Q: A methionine on a helix lies amid the site in question, on the ferrous iron transporter FeoA-like domain-containing protein.

The target is: MIKLSSLMIGKSAVIREFEKSDLHIKLMEMGCVPGETVKVEKIAPLGDPICIIVAGYNLSLRKTEADHIWVEEILAV

The starting minibinder, 76 residues long, is: GDQPGDEFYYTIQVLLKRPDGTRVVKREVVRVPDFSERSRARVERRAAELKREFRRRYGEPGSSIAIRLLPVRVRQ

A model of the two together, with the target as the first chain:
């Protein structure tokens, strides 16, 4: 598993675990929950924010938020 | 008391699909002490309340309502 903040642009992963943060409840309310697929659409030049597609919509995360989300990368065969 | 540890939640997702194809989604996050049967039963009761409320507020003939209970463990 890797942190969501470490997922490369254009890659997809499955959300697995959360670490405690200021926003984990809000993320869950928005549909960022274990088992959901995320894809990194854009990463701003400074590495922050990170724009992802999750649950059918775009969501921008600060690196500090993405650091607390653990994902399993979906690897193409 | 017990040591601080992981936090346990259920996300209750209520999805209503109308016959015209529009969708209404509501999510409620419920903190629980563990993923025991007692905790799940409490969350199931809350989910039933939400389903009834959702049907009353948004339900139309031909609409469907789905409930998902999504356990979430948050690590320290």
């Amino acid at each position: 598993m890797i942190k969501l903040s470490s997922l490369m642009i254009g890659k997809s992963a499955v959300i697995r675990e959360f670490e405690k943060s200021d926003l984990h409840i809000k993320l869950m309310e928005m549909g960022c929950v274990p088992g959901e697929t995320v894809k990194v659409e854009k990463i701003a030049p400074l590495g922050d924010p990170i724009c992802i597609i999750v649950a059918g919509y775009n969501l921008s995360l600060r690196k500090t938020e993405a650091d607390h989300i653990w994902v399993e990368e979906i690897l193409a065969v | 008391g017990d040591q601080p540890g992981d936090e346990f939640y259920y996300t209750i997702q209520v999805l209503l699909k109308r016959p015209d194809g529009t969708r209404v989604v509501k999510r409620e996050v419920v903190r629980v002490p563990d993923f025991s049967e007692r905790s799940r039963a409490r969350v199931e009761r809350r989910a039933a309340e939400l389903k009834r409320e959702f049907r009353r507020r948004y339900g139309e003939p031909g609409s469907s309502i789905a409930i998902r209970l999504l356990p979430v463990r948050v690590r320290q």

How do they meet?

A: The binder's three strands face that methionine, Met28, and the target's neighboring helix, loop and strand residues. All structures and effects on binding here are computed, and none has been tested by experiment.

Q: What happens with the first substitution, R75E?

A: Arg75, on the binder's third strand, forms a salt bridge with target Glu17 and backbone hydrogen bonds with Phe18 and Lys20. Predicted affinity is lower with glutamate. No reliable pose emerges, but repulsion from Glu17 is a plausible cause. The start remains the incumbent, the best design so far, on which each step builds.

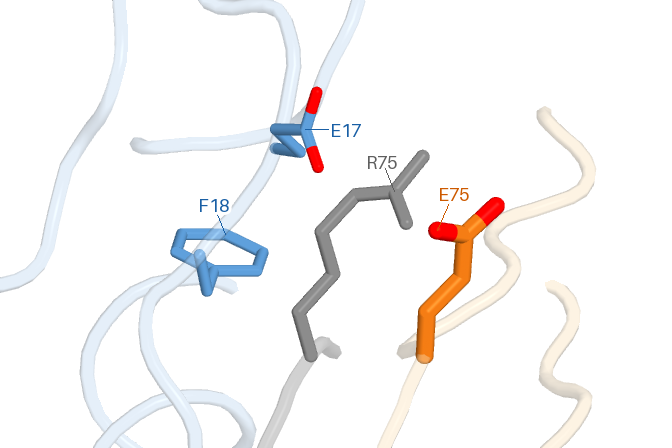
R75E near target Glu17 and Phe18, with the old side chain gray, the new one orange and target residues blue. Here and below, any dashes link polar atoms that lie close in one sampled model; a bond that most other predictions lack is treated as absent in the text.

Q: And V74E, next door?

A: Val74 rests against target Phe18, Glu19, Lys20 and His24. The variant is predicted to bind much more weakly, and its placement is uncertain. Partly burying a carboxylate, which prefers water, probably costs too much.

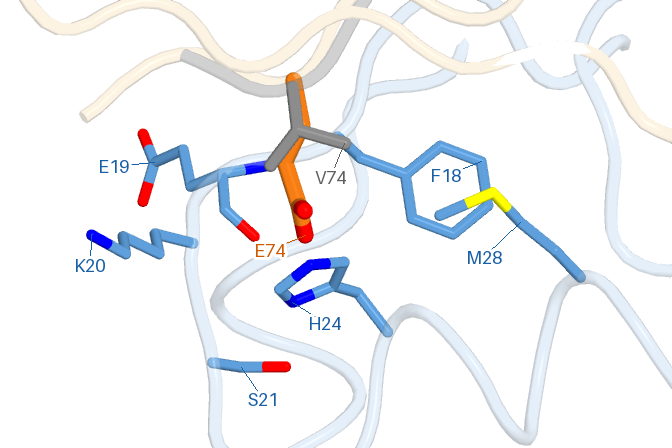
V74E overlaid on the earlier design's pose, with target Phe18, Glu19, Lys20, Ser21, His24 and Met28.

Q: What about R73Y?

A: Arg73 only grazes target Phe18. Predicted affinity is about the same. Tyrosine also just brushes that ring, while binder Val72 loses its contact with it. Side chains alternate along a strand, so this one likely points away from the site.

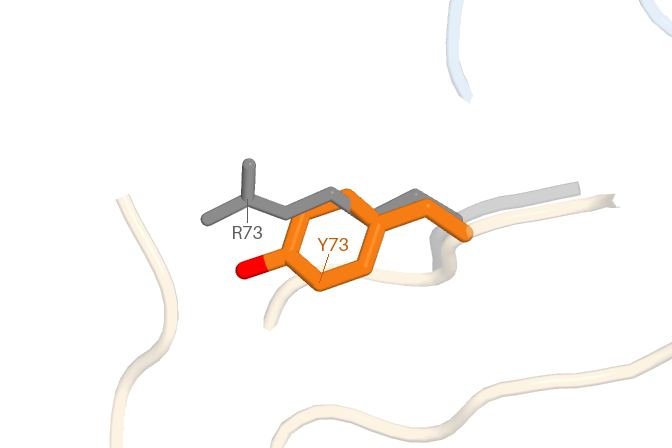
R73Y, with no target residue close enough to draw.

Q: How does S64A fare?

A: Ser64, earlier in the third strand, has no steady contact with the target. The substitution is computed to be neutral. Alanine makes none either, which probably explains it.

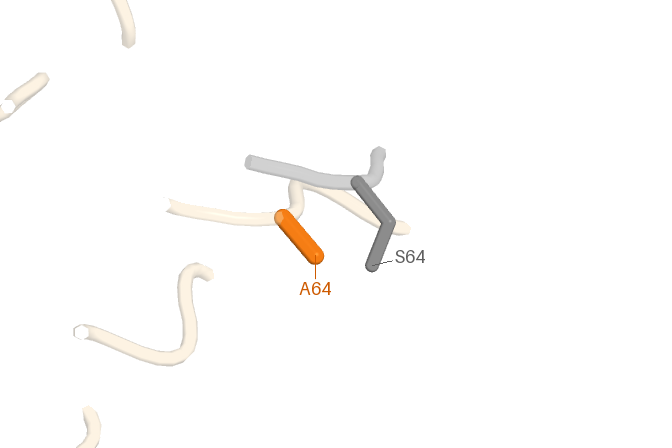
S64A, with no target residue within drawing range.

Q: What does E7D do on the first strand?

A: Glu7 lies against target Lys20, forms a salt bridge with it and hydrogen-bonds to His24. Predicted affinity hardly moves. The shorter aspartate keeps only the salt bridge, suggesting that the other contacts add little.

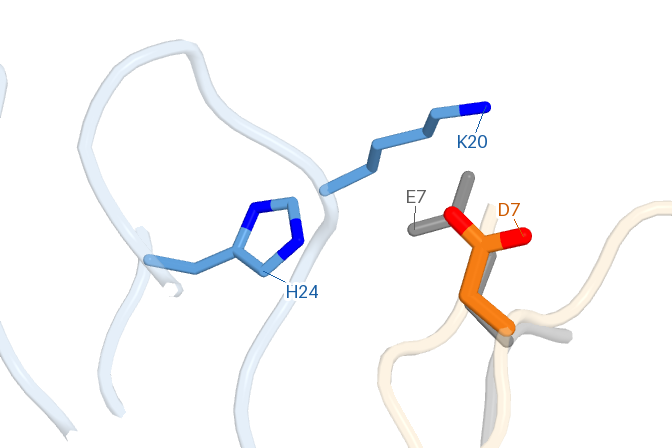
E7D with target Lys20 and His24.

Q: Suppose the step is R75Y?

A: This replaces the arginine paired with target Glu17. The variant matches the incumbent in silico. Tyrosine leans on Glu17 and keeps the backbone bonds to Phe18 and Lys20, so a positive charge seems dispensable.

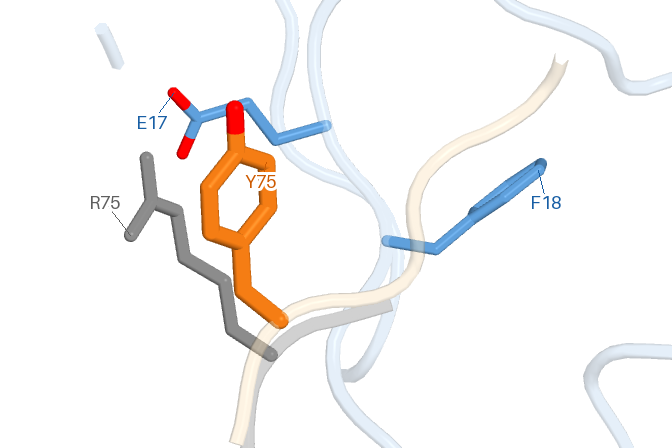
R75Y with target Glu17 and Phe18.

Q: And V29F, on the second strand?

A: Val29 sits against Ile25, Met28 and Glu29 of the target helix. Predicted affinity decreases sharply. There is no dependable pose to read contacts from, but the ring may be too bulky to fit between strand and helix.

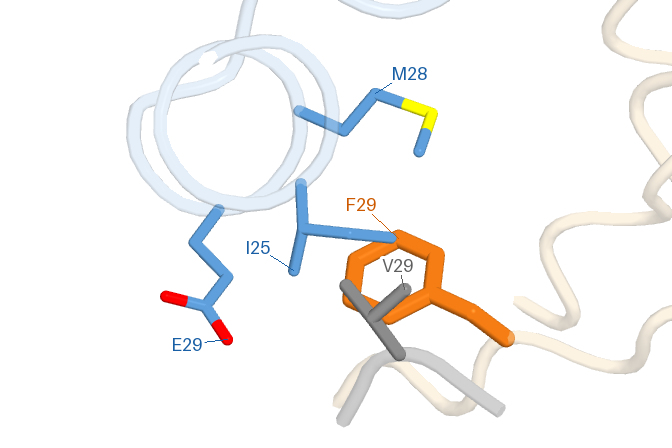
V29F with target Ile25, Met28 and Glu29.

Q: What comes of V72L?

A: Val72 touches target Phe18, Met28 and Pro34. Leucine is computed to be strongly unfavorable, and the binder cannot be placed with confidence. Both side chains are hydrophobic, so leucine's greater length or different branching is the likely problem.

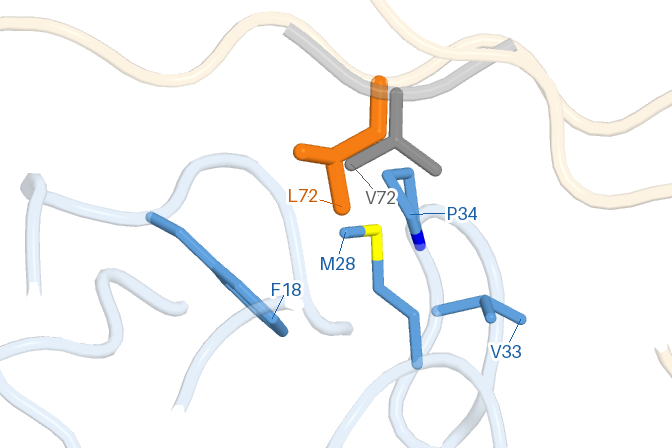
V72L with target Phe18, Met28, Val33 and Pro34.

Q: How about R75K?

A: Arg75 again starts with its bridge to target Glu17 and its backbone bonds to Phe18 and Lys20. Predicted affinity is essentially unchanged. Lysine preserves all of these, its amine apparently standing in for arginine's charged tip.

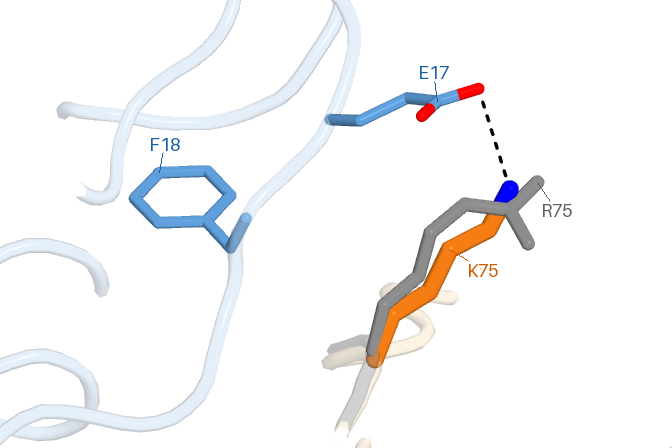
R75K with target Glu17 and Phe18.

Q: And V72P?

A: This removes the valine nestled among target Phe18, Met28 and Pro34. The variant underperforms by a wide margin in silico and yields no trustworthy pose. Proline lacks a backbone amide hydrogen and restricts the chain, so it may distort the strand.

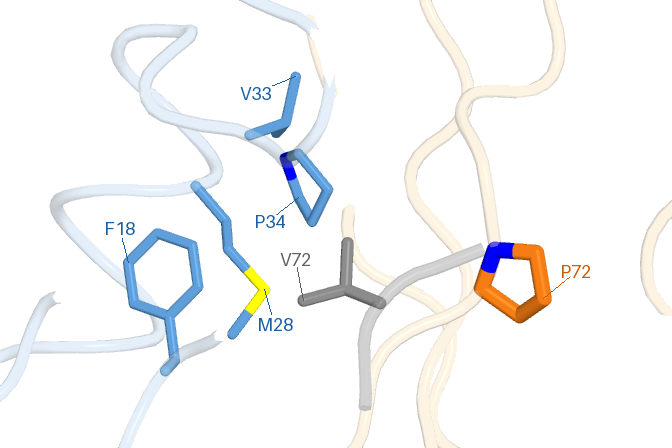
V72P overlaid on the earlier design's pose, with target Phe18, Met28, Val33 and Pro34.

Q: What does T11V do?

A: Thr11, on the first strand, contacts target Val33. Predicted affinity is far higher, and this variant becomes the incumbent. Valine keeps Val33 and also engages Met28. Trading a hydroxyl for a methyl preserves the branched shape while probably suiting these nonpolar neighbors better.

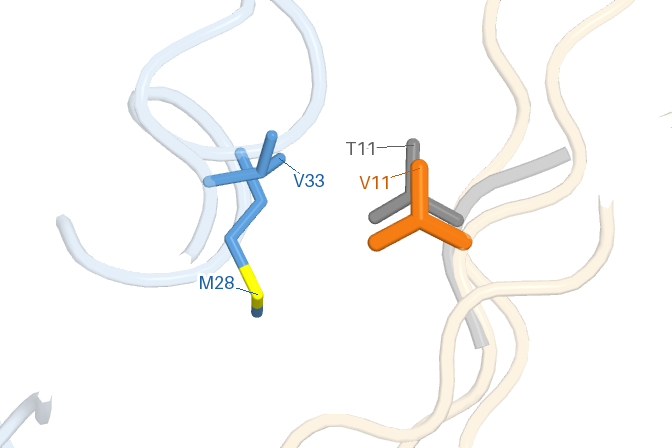
T11V with target Met28 and Val33.

Q: With Val11 carried forward, how does R73Y fare?

A: Arg73 still makes only glancing contact with target Phe18. The variant is predicted to bind about as tightly as the incumbent. Tyrosine is equally peripheral, again suggesting a minor role for this side chain.

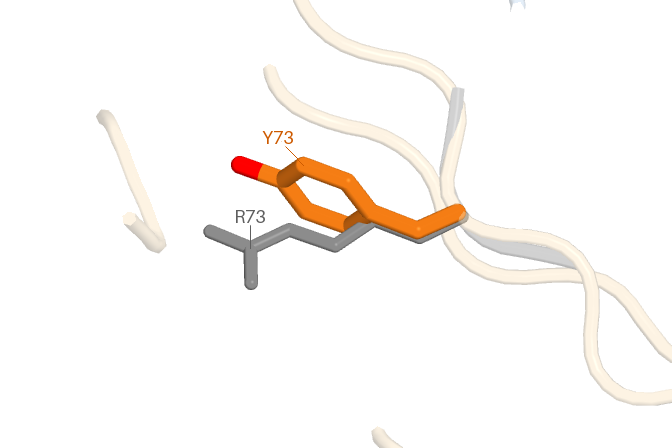
R73Y in the Val11 design, with no target residue near enough to draw.

Q: What about V74N?

A: Val74 fits against target Phe18, Glu19, Lys20 and His24. Predicted affinity decreases. Asparagine touches Phe18 and hydrogen-bonds to its backbone, and binder Gln76 now meets target Lys20. However, binder Arg75 loses its salt bridge and its backbone bonds. The new amide may compete for the target's backbone and displace that pairing.

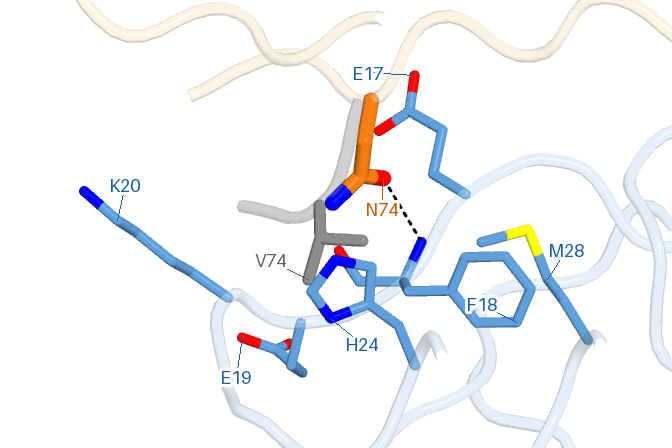
V74N with target Glu17, Phe18, Glu19, Lys20, His24 and Met28.

Q: And L70T?

A: In the incumbent, Leu70 on the third strand lies against target Val33. The variant is predicted to bind more tightly and takes over as incumbent. Threonine contacts both Val33 and Pro34. Its compact, strand-favoring shape may fit better here, and no hydrogen bond to the target appears that would credit its hydroxyl.

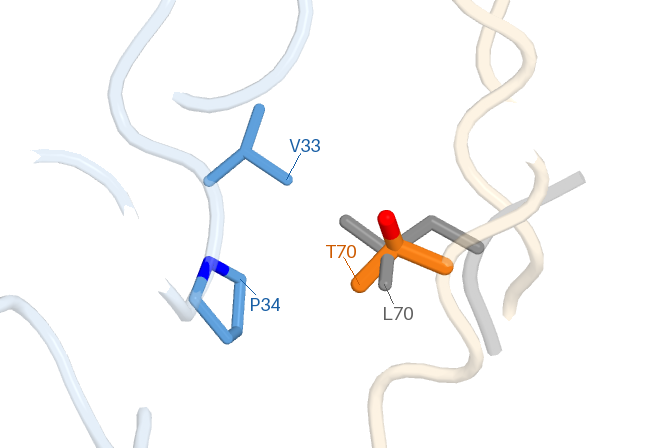
L70T with target Val33 and Pro34.

Q: With Val11 and Thr70 in place, what does E7H do?

A: Glu7 still pairs with target Lys20 and hydrogen-bonds to His24. The computed effect is negligible. Histidine touches Lys20 and hydrogen-bonds to it, giving up the salt bridge and the His24 bond, so an acid seems unnecessary.

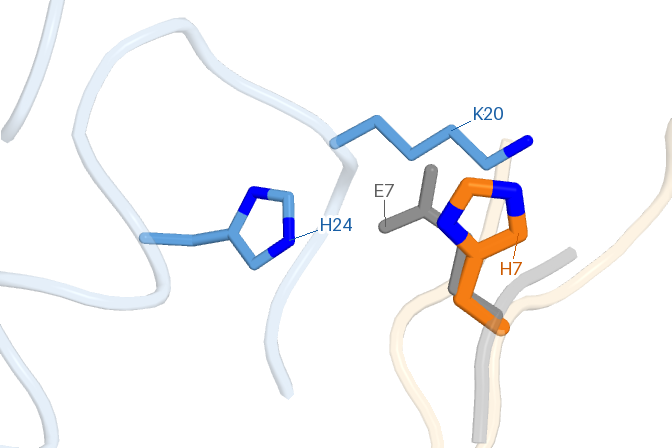
E7H with target Lys20 and His24.

Q: How does V72A compare?

A: Val72 now contacts target Met28 and Pro34. Predicted affinity stays about level, and the incumbent keeps its valine. Alanine touches only Pro34. Set beside leucine in the starting design, this suggests that the position tolerates lost bulk better than added bulk.

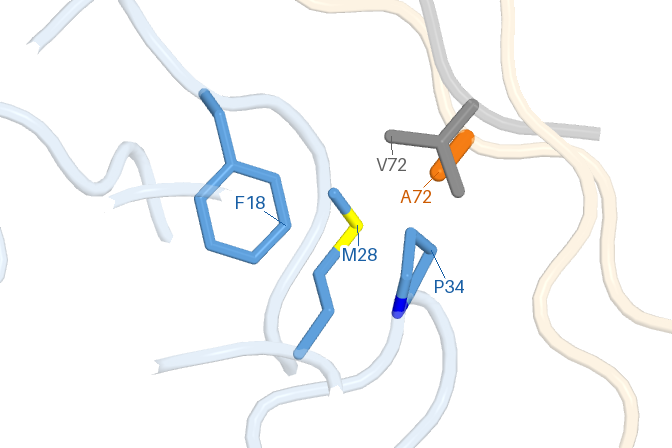
V72A with target Phe18, Met28 and Pro34.

Q: Which design is best overall?

A: The one carrying T11V and L70T, which far outperforms the start in silico and has a confidently modeled interface.

Its sequence is: GDQPGDEFYYVIQVLLKRPDGTRVVKREVVRVPDFSERSRARVERRAAELKREFRRRYGEPGSSIAIRLTPVRVRQ

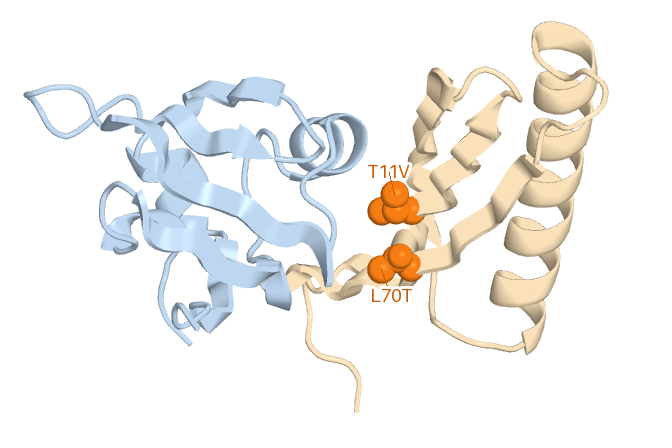
The whole final complex, with the target pale blue, the binder pale orange and side chains that differ from the start as orange spheres.

Q: So what does this target want from a binder?

A: The predictions favor compact side chains over the target's nonpolar Ile25, Met28, Val33 and Pro34. On the binder, that means valine at 11 and 29, threonine rather than leucine at 70, and valine or alanine at 72. They also favor Val74 against target Phe18 and His24, with the backbone of binder position 75 bonded to target Phe18 and Lys20.

Arginine, lysine or tyrosine serves at binder position 75, and glutamate, aspartate or histidine at 7. Binder Tyr9 and Arg27 also contact the target helix, but no step tests them. The choices to avoid, by these predictions, are added bulk at 29 or 72, proline at 72, an acid or amide at 74, and a negative charge at 75, facing target Glu17.